Designing a nanobody against an archaeal HflX domain

The surface covered by this nanobody consisted of a helix bearing a phenylalanine and a glutamate, and an adjoining loop with accessible backbone groups. It belonged to the GTPase HflX N-terminal domain-containing protein of a Candidatus Bathyarchaeota archaeon.

Target sequence: MKVVLAERRLPQEPSRLQELVALSKTLGHEVVGTLKQVKKPNPAYYIGKGKAEELAELVKSTGAERVIFGNALKPSQAFKLETLTGVEIIDRWGVSGVVNLQILERG

Starting nanobody (VHH), 115 residues: EVQLVESGGGLVQTGDSLRLSCAASGSTSGIFTMAWFRQAPGKQRELVARVPRYGTPEYADFAKVRFTISRDTAKQTVYLQMSSLRPEDTAVYYCAVVERGSSYWGQGTQVTVSS

Predicted starting complex, target first:
């Protein structure tokens, strides 16, 4: 599955994007793009509106089928991002649910 | 395309419980998220809860304690169990689903909570 990885952080926070890349490869995903923002959280999209539109364009141009965020999202933020990007949004805490369902589907 | 049919709304008293249902029909195998929203008179529509296909249900802060969302993937149906209802829960409740490239909304079901 082709995925885009996304992360928002403050300037003083370490990036965890490499950990997310490794986790995505463990899930058998192909990382086709990444998106980062160094900014305070946005109430609507978690990332800024312009960055969210950039994410949607990245999803379109790469053919990604899923976006994985390295951060926890509020449910309304996840819903808005799914609507904007047209693909499934999985945050850091949802990854374990993805792993469990993939195991069951493979039998 | 997906069609949504909501049911279970009505007039209830403060403290009652109510279970809303939303059945999705049509080309439903691509649905990755099901959700409930609500809109009270004069207010903006707000998310109540969502359930992604792989993950744990997620709730707005006001819903975390009293509401439970669940999903029956075989029936492509989403439920909202509401307990300890209060007059401020009075709203039209809308079902929504998301699939690749598209989202769909139900017509809404009225929930009215009297004191």
């Amino acid at each position: 599955m082709k995925v885009v990885l996304a992360e928002r952080r403050l300037p003083q926070e370490p990036s965890r994007l490499q950990e997310l890349v490794a986790l995505s490869k463990t899930l058998g995903h192909e990382v086709v793009g990444t998106l980062k923002q160094v900014k305070k959280p946005n109430p609507a999209y978690y990332i800024g509106k312009g960055k969210a539109e950039e994410l949607a364009e990245l999803v379109k141009s790469t053919g990604a089928e899923r976006v994985i965020f390295g951060n926890a999202l509020k449910p309304s933020q996840a819903f808005k991002l799914e609507t904007l990007t047209g693909v499934e949004i999985i945050d850091r805490w949802g990854v374990s649910g993805v792993v469990n369902l993939q195991i069951l589907e493979r039998g | 395309e997906v069609q949504l049919v909501e049911s279970g709304g009505g007039l209830v008293q403060t403290g009652d419980s109510l279970r809303l249902s939303c059945a999705a029909s049509g080309s439903t195998s691509g649905i990755f998220t099901m959700a409930w929203f609500r809109q009270a008179p004069g207010k903006q529509r707000e998310l109540v809860a969502r359930v992604p296909r792989y993950g744990t249900p997620e709730y707005a802060d006001f819903a975390k304690v009293r509401f439970t969302i669940s999903r029956d993937t075989a029936k492509q149906t989403v439920y909202l169990q509401m307990s300890s209802l209060r007059p401020e829960d009075t709203a039209v409740y809308y079902c929504a689903v998301v699939e690749r490239g598209s989202s769909y909304w139900g017509q809404g079901t009225q929930v009215t909570v009297s004191s």

Numbering ran sequentially along each chain and followed no antibody scheme. At the start, binder residues including Ala35, Phe37, Leu47 and Ala96 surrounded target Phe79, while binder Thr33 and Arg50 engaged target Glu82. Each candidate was built on the best design so far, the incumbent, and compared with it. All structures and outcomes were computed predictions, untested by experiment.

1. E99H replaced a CDR3 glutamate that only grazed target Gly86. The variant, set against the starting design, was predicted to be a weaker binder and was dropped. It could not be placed reliably on the target, and the glutamate's marginal contact did not explain the loss.

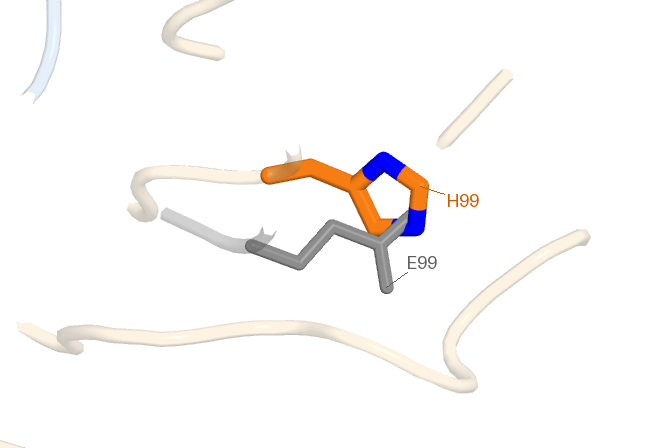
E99H, with the old side chain gray and the new one orange; target residues, otherwise blue, were too distant to be drawn. Only one of the repeated predictions is pictured each time, with dashes for its possible hydrogen bonds; the text follows the consensus of the predictions, so the two can differ.

2. R50K and R100W changed two binder arginines. In CDR2, Arg50 lay against target Pro75 and Ala78 and formed a salt bridge with Glu82; in CDR3, Arg100 hydrogen-bonded to the backbone of target Ala64. Once both substitutions were made, the modelled interaction was undermined. No dependable pose emerged. Losing the branched hydrogen-bonding group of either arginine could have been responsible.

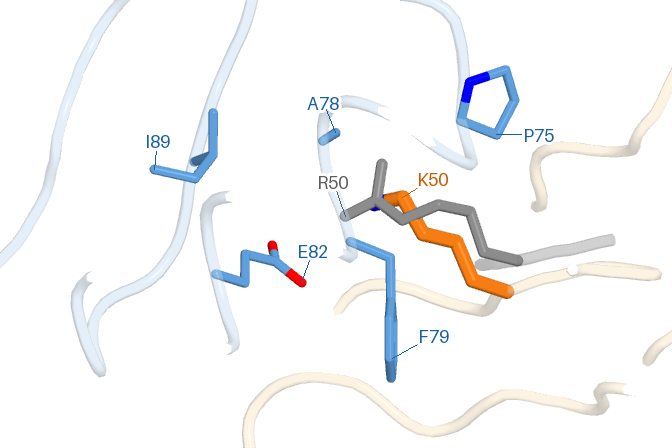
R50K beside target Pro75, Ala78, Phe79, Glu82 and Ile89.

3. V98P replaced a CDR3 valine resting on target Phe79 and Glu82. In the predictions it seemed favorable to binding, and the candidate became the incumbent. Pro98 kept both contacts and added target Thr83, perhaps because its ring held CDR3 in a suitable shape. CDR2 contacts also shifted: binder Arg50 bonded to the backbone of target Ile89, binder Pro52 met target Glu88, and binder Arg53 traded its salt bridge with Glu88 for a backbone hydrogen bond. Binder Tyr54 stopped packing against target Glu88 and Val98.

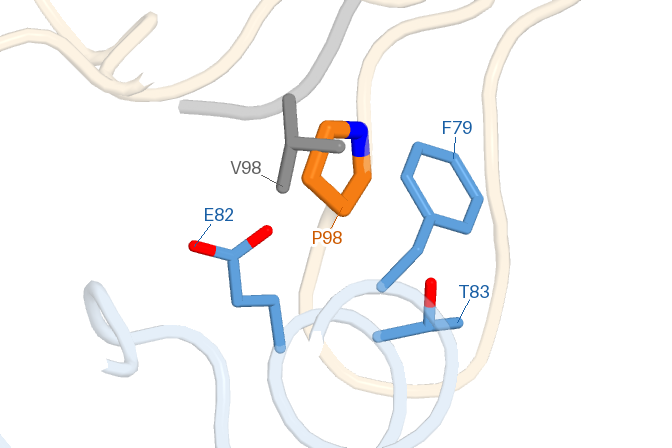
V98P beside target Phe79, Glu82 and Thr83.

4. G55Q and A96F enlarged CDR2 Gly55, which skimmed target Gly94, Gly97, Val98 and Leu101, and CDR3 Ala96, which sat against target Phe79. In this variant, predicted recognition of the target was far poorer. Its placement was uncertain. A phenyl ring might have crowded target Phe79, although the two substitutions could not be separated.

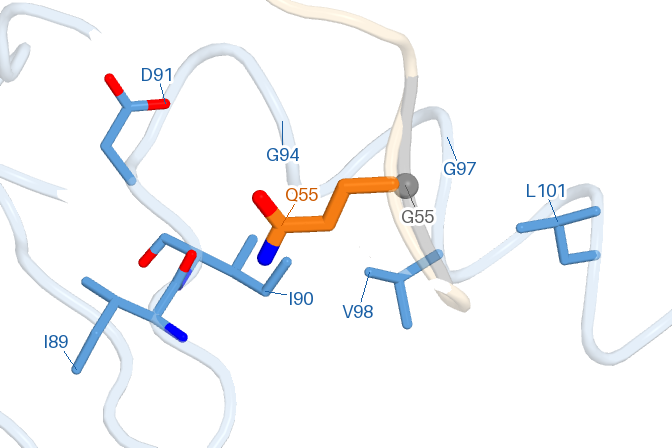
G55Q, with the variant laid onto the earlier pose, near target Gly94, Gly97, Val98 and Leu101.

5. R50L and G55H altered the same lightly touching glycine and binder Arg50, which contacted target Pro75, Ala78, Glu82 and the Ile89 backbone. For binding to the target, the pair was computed to be highly detrimental. No convincing complex was obtained. Leucine could supply neither the salt bridge nor the hydrogen bond, a plausible cause, though histidine might have contributed.

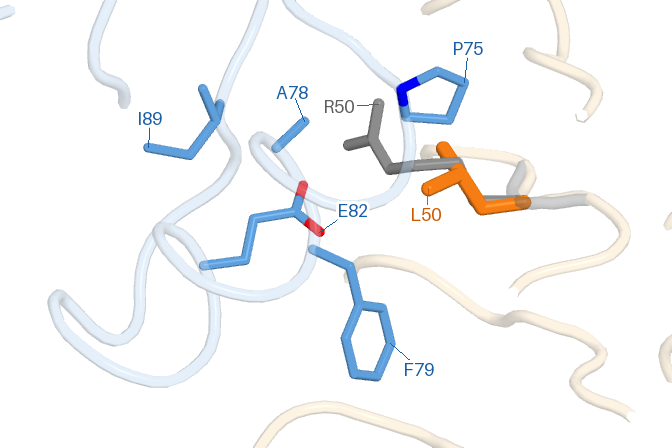
R50L, with the variant laid onto the earlier pose, near target Pro75, Ala78, Glu82 and Ile89.

6. F32L replaced the CDR1 ring lying across target Glu82, Gly86, Val87 and Glu88. Set against the incumbent, the variant was predicted to be a weaker binder. Leu32 reached only Val87 and Glu88, suggesting that a smaller, branched side chain covered this stretch less well than a flat ring.

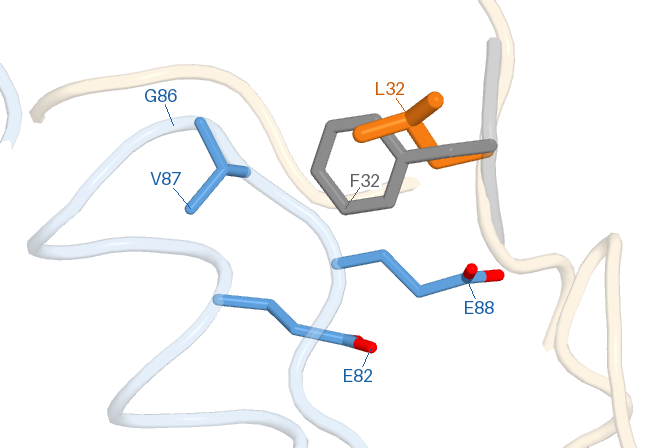
F32L beside target Glu82, Gly86, Val87 and Glu88.

7. G55V changed only the binder glycine that brushed target Gly94, Gly97, Val98 and Leu101. Once it was made, the modelled interaction was roughly preserved, and the incumbent stayed. Val55 just reached target Leu101, and binder Tyr54 lost its backbone bond to target Glu88. This tolerance cast suspicion on A96F and R50L in the earlier pairs, without clearing glutamine or histidine at position 55.

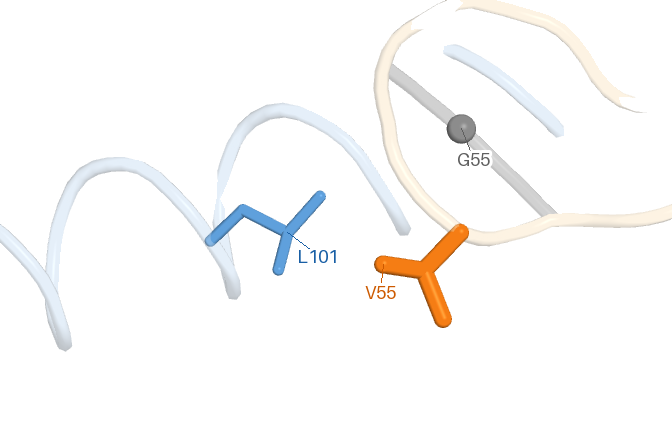
G55V near target Leu101, with the old binder laid onto the new pose.

8. E99H and S102G changed two CDR3 residues, each in marginal contact with target Thr83. Placed in the incumbent, the pair seemed favorable to predicted binding, and both were carried forward. His99 lightly touched target Glu82 and Thr83, Gly102 remained peripheral, and binder Ser103 lost its hydrogen bond to Thr83. Glycine might have eased the loop's turn. However, E99H had been tried alone only before Pro98 was present, so neither substitution could take sole credit.

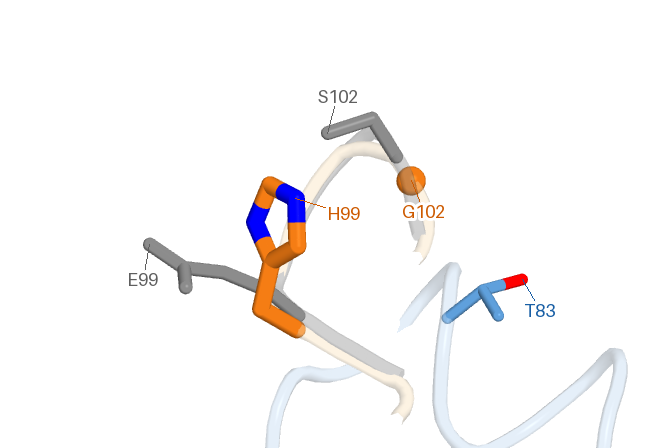
E99H and S102G beside target Thr83.

9. F32H exchanged the binder ring covering target Glu82, Gly86, Val87 and Glu88 for an imidazole. In this variant, computed recognition of the target was poorer. His32 packed against Glu88 alone, probably because its smaller, more polar ring fitted less well. In CDR3, Arg100 lost its packing against target Gly86 and Gly101 its backbone bond to target Thr83, while Ser103 regained its bond to that threonine.

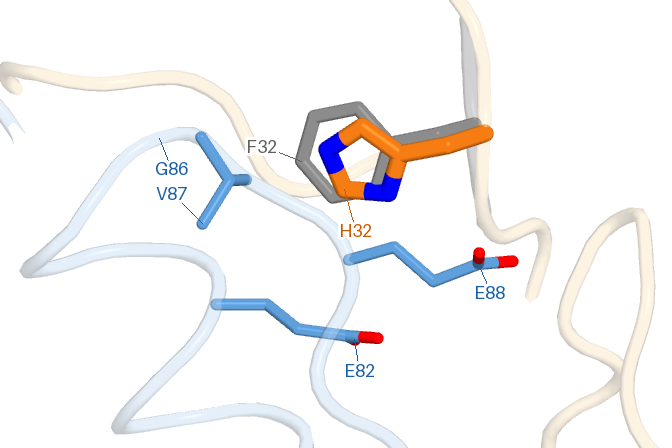
F32H beside target Glu82, Gly86, Val87 and Glu88.

10. G101D replaced the CDR3 glycine joined to target Thr83 by a backbone-to-backbone hydrogen bond. For binding, it was predicted to be detrimental. Asp101 kept that bond, but binder Arg100 lost one to the backbone of target Thr85. The added side chain might have distorted the turn or brought unwelcome charge to an acidic surface.

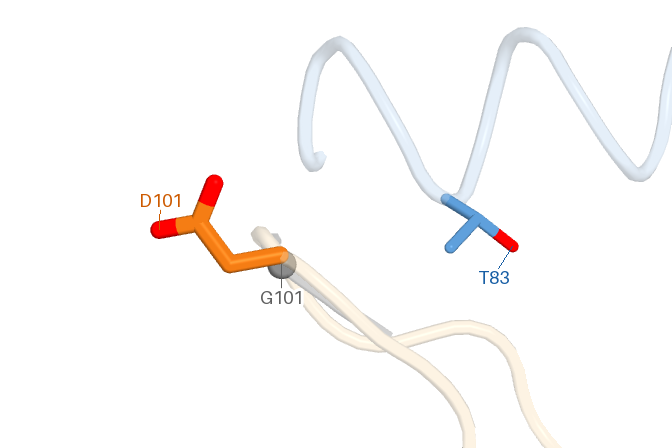
G101D beside target Thr83.

11. Y54G removed the side chain of a CDR2 tyrosine whose backbone bonded to target Glu88. Set against the incumbent, the variant was predicted to be a stronger binder and took its place. Gly54 kept the bond and added no contacts, so the gain had no direct explanation. Glycine possibly let the loop adopt its bound shape with less strain.

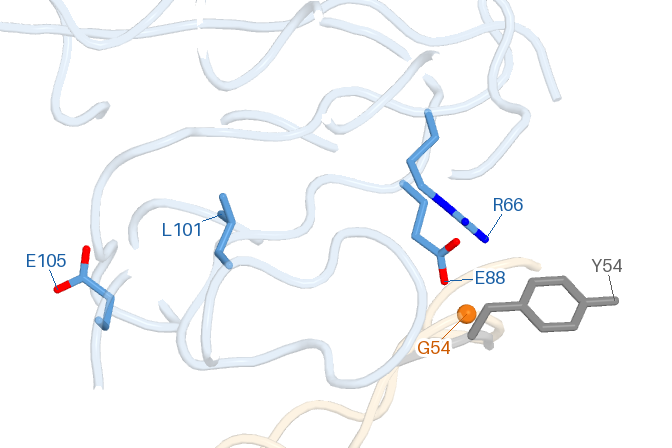
Y54G near target Arg66, Glu88, Leu101 and Glu105.

12. F32H was tried in the new incumbent, where binder Phe32 still spanned target Glu82, Gly86, Val87 and Glu88. Once it was made, the predicted interaction was undermined. This time His32 lay against Glu82, Val87 and Glu88 and bonded to the Gly86 backbone. The polar contact apparently did not make up for the lost phenyl surface.

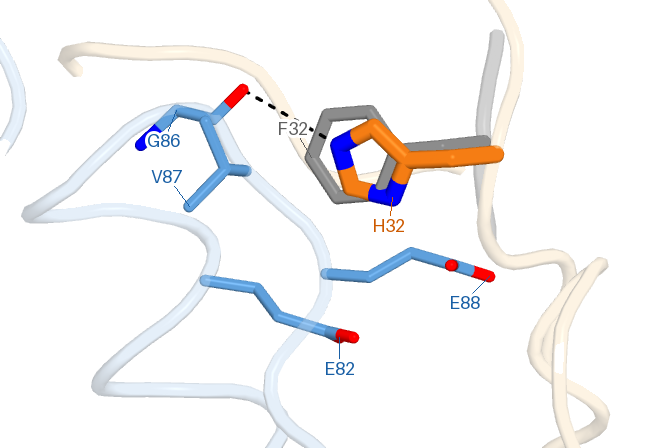
F32H with target Glu82, Gly86, Val87 and Glu88.

13. R53K replaced a CDR2 arginine that held target Glu88 through a backbone hydrogen bond. It seemed inconsequential for modelled binding and was not adopted. Lys53 kept the bond, and binder Thr56 gained contact with target Gly97. Preserving both the backbone interaction and the positive charge probably accounted for the tolerance.

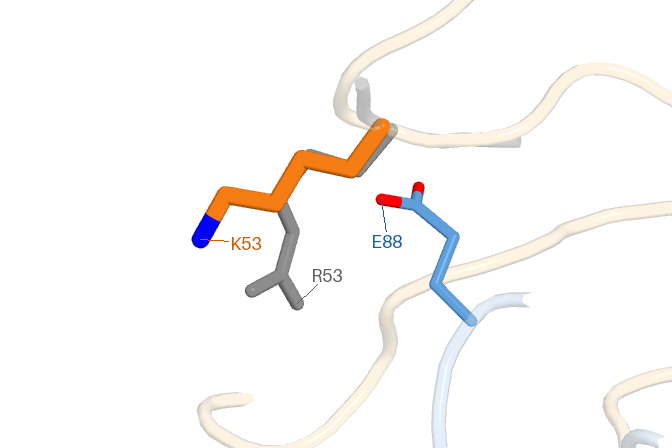
R53K beside target Glu88.

14. R53Q and G102D changed binder Arg53, backbone-bonded to target Glu88, and binder Gly102, which grazed target Thr83. In this variant, predicted recognition was poorer. Both contacts persisted, and binder Ser103 again bonded to Thr83. The shift toward negative charge might have suited the acidic site badly, or the turn might have needed glycine; the pair left this unresolved.

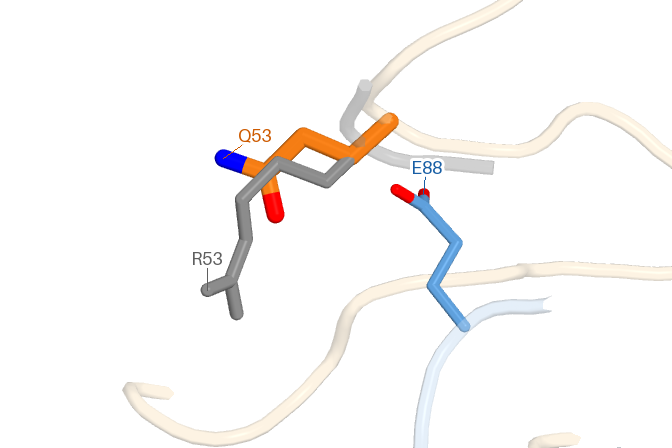
R53Q beside target Glu88.

15. A96Y replaced the CDR3 alanine whose methyl group met target Phe79. For binding, it was predicted to be severely detrimental. No reliable arrangement of the two proteins was found. Together with the candidate containing A96F, this single substitution suggested that an aromatic side chain here filled space needed by the target's ring.

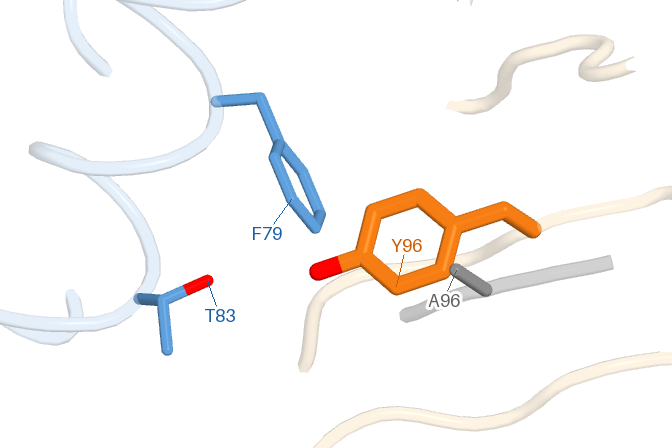
A96Y near target Phe79 and Thr83.

16. G102T replaced the CDR3 glycine in faint contact with target Thr83. Compared with the incumbent, the variant was expected to be a weaker binder. Thr102 remained peripheral, and the bond from binder Ser103 to Thr83 returned. With little change in direct contact, the likelier cost was a branched residue restricting the turn.

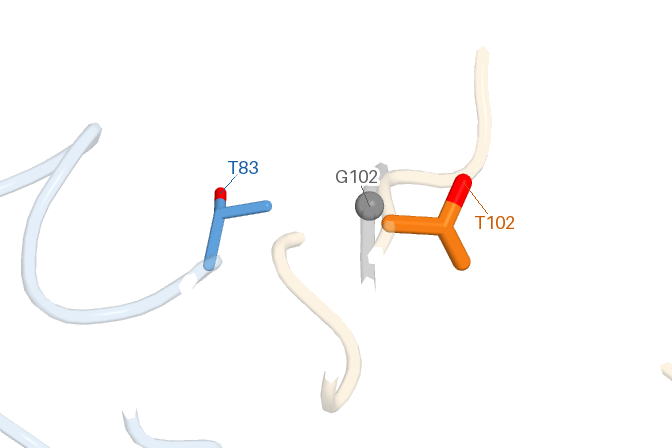
G102T beside target Thr83.

17. F32Y added a hydroxyl to the binder ring resting on target Glu82, Gly86, Val87and Glu88. Once it was made, the computed interaction was greatly undermined. Tyr32 nevertheless kept the packing and gained hydrogen bonds to the backbones of Glu82, Gly86 and Val87. The contacts did not explain the loss; stripping water from the hydroxyl and fitting it into a tight site might have cost more than the bonds returned.

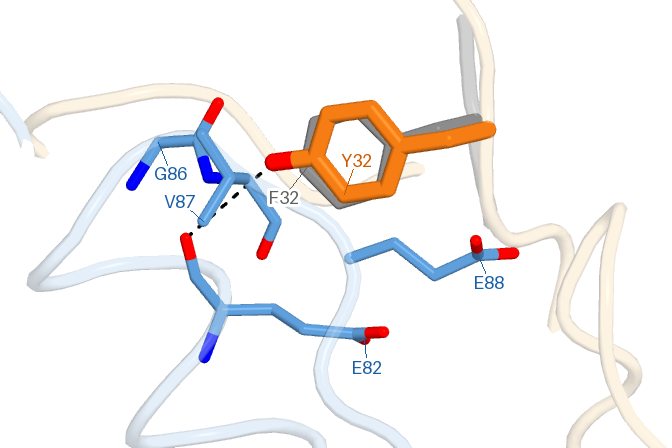
F32Y beside target Glu82, Gly86, Val87 and Glu88.

18. G54S and G102S replaced binder Gly54, backbone-bonded to target Glu88, and binder Gly102, which brushed target Thr83. The pair seemed unfavorable to predicted binding. Ser54 kept the backbone bond and added hydrogen bonds to target Arg66 and Glu88, Ser102 stayed marginal, and binder Ser103 bonded to Thr83 again. Lost backbone freedom at either position might have outweighed the new bonds.

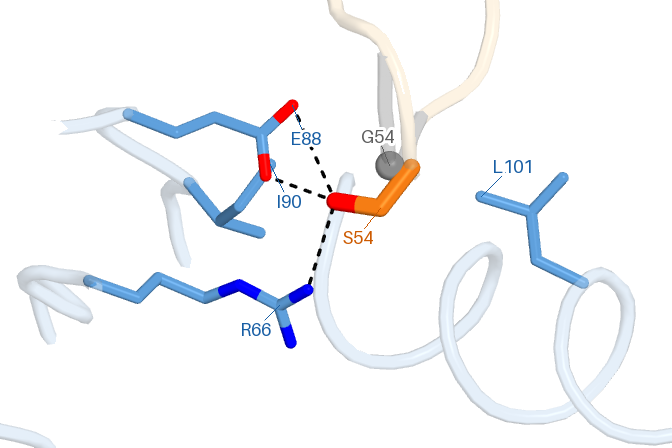
G54S near target Arg66, Glu88, Ile90 and Leu101.

The best design overall was candidate 11, carrying Y54G, V98P, E99H and S102G. It was predicted to bind far better than the starting nanobody, with moderate confidence in the modelled interface.

Final sequence: EVQLVESGGGLVQTGDSLRLSCAASGSTSGIFTMAWFRQAPGKQRELVARVPRGGTPEYADFAKVRFTISRDTAKQTVYLQMSSLRPEDTAVYYCAVPHRGGSYWGQGTQVTVSS

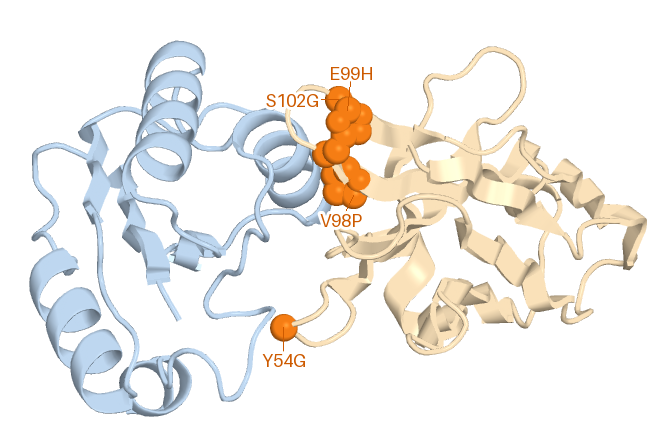
The whole final complex, with the target pale blue, the binder pale orange and side chains differing from the start as orange spheres.

The predictions favored a nonpolar cradle for target Phe79, built largely from binder Ala35, Phe37, Leu47, Ala96 and Pro98, with position 96 kept small. Target Glu82 was met by binder Thr33 and Arg50. Arginine appeared worth keeping at 50, although it was only ever replaced alongside another residue. Where the target helix ran into the loop, binder position 32 was best served by phenylalanine, a flat ring without a polar tip.

Around this core, the predictions favored hydrogen bonds involving the backbone: binder positions 53 and 54 with target Glu88, binder Arg100 with target Ala56 and Thr85, and binder Gly101 with target Thr83. In the binder loops they preferred proline at 98 and glycine at 54, 101 and 102, and tolerated lysine at 53 and valine at 55; the separate value of His99 remained unknown. They argued against aromatic bulk at 96, against leucine, histidine or tyrosine at 32, and against acidic substitutions in the CDR3 turn. Extra hydrogen bonds were a poor guide, since several candidates gained them while predicted binding fell.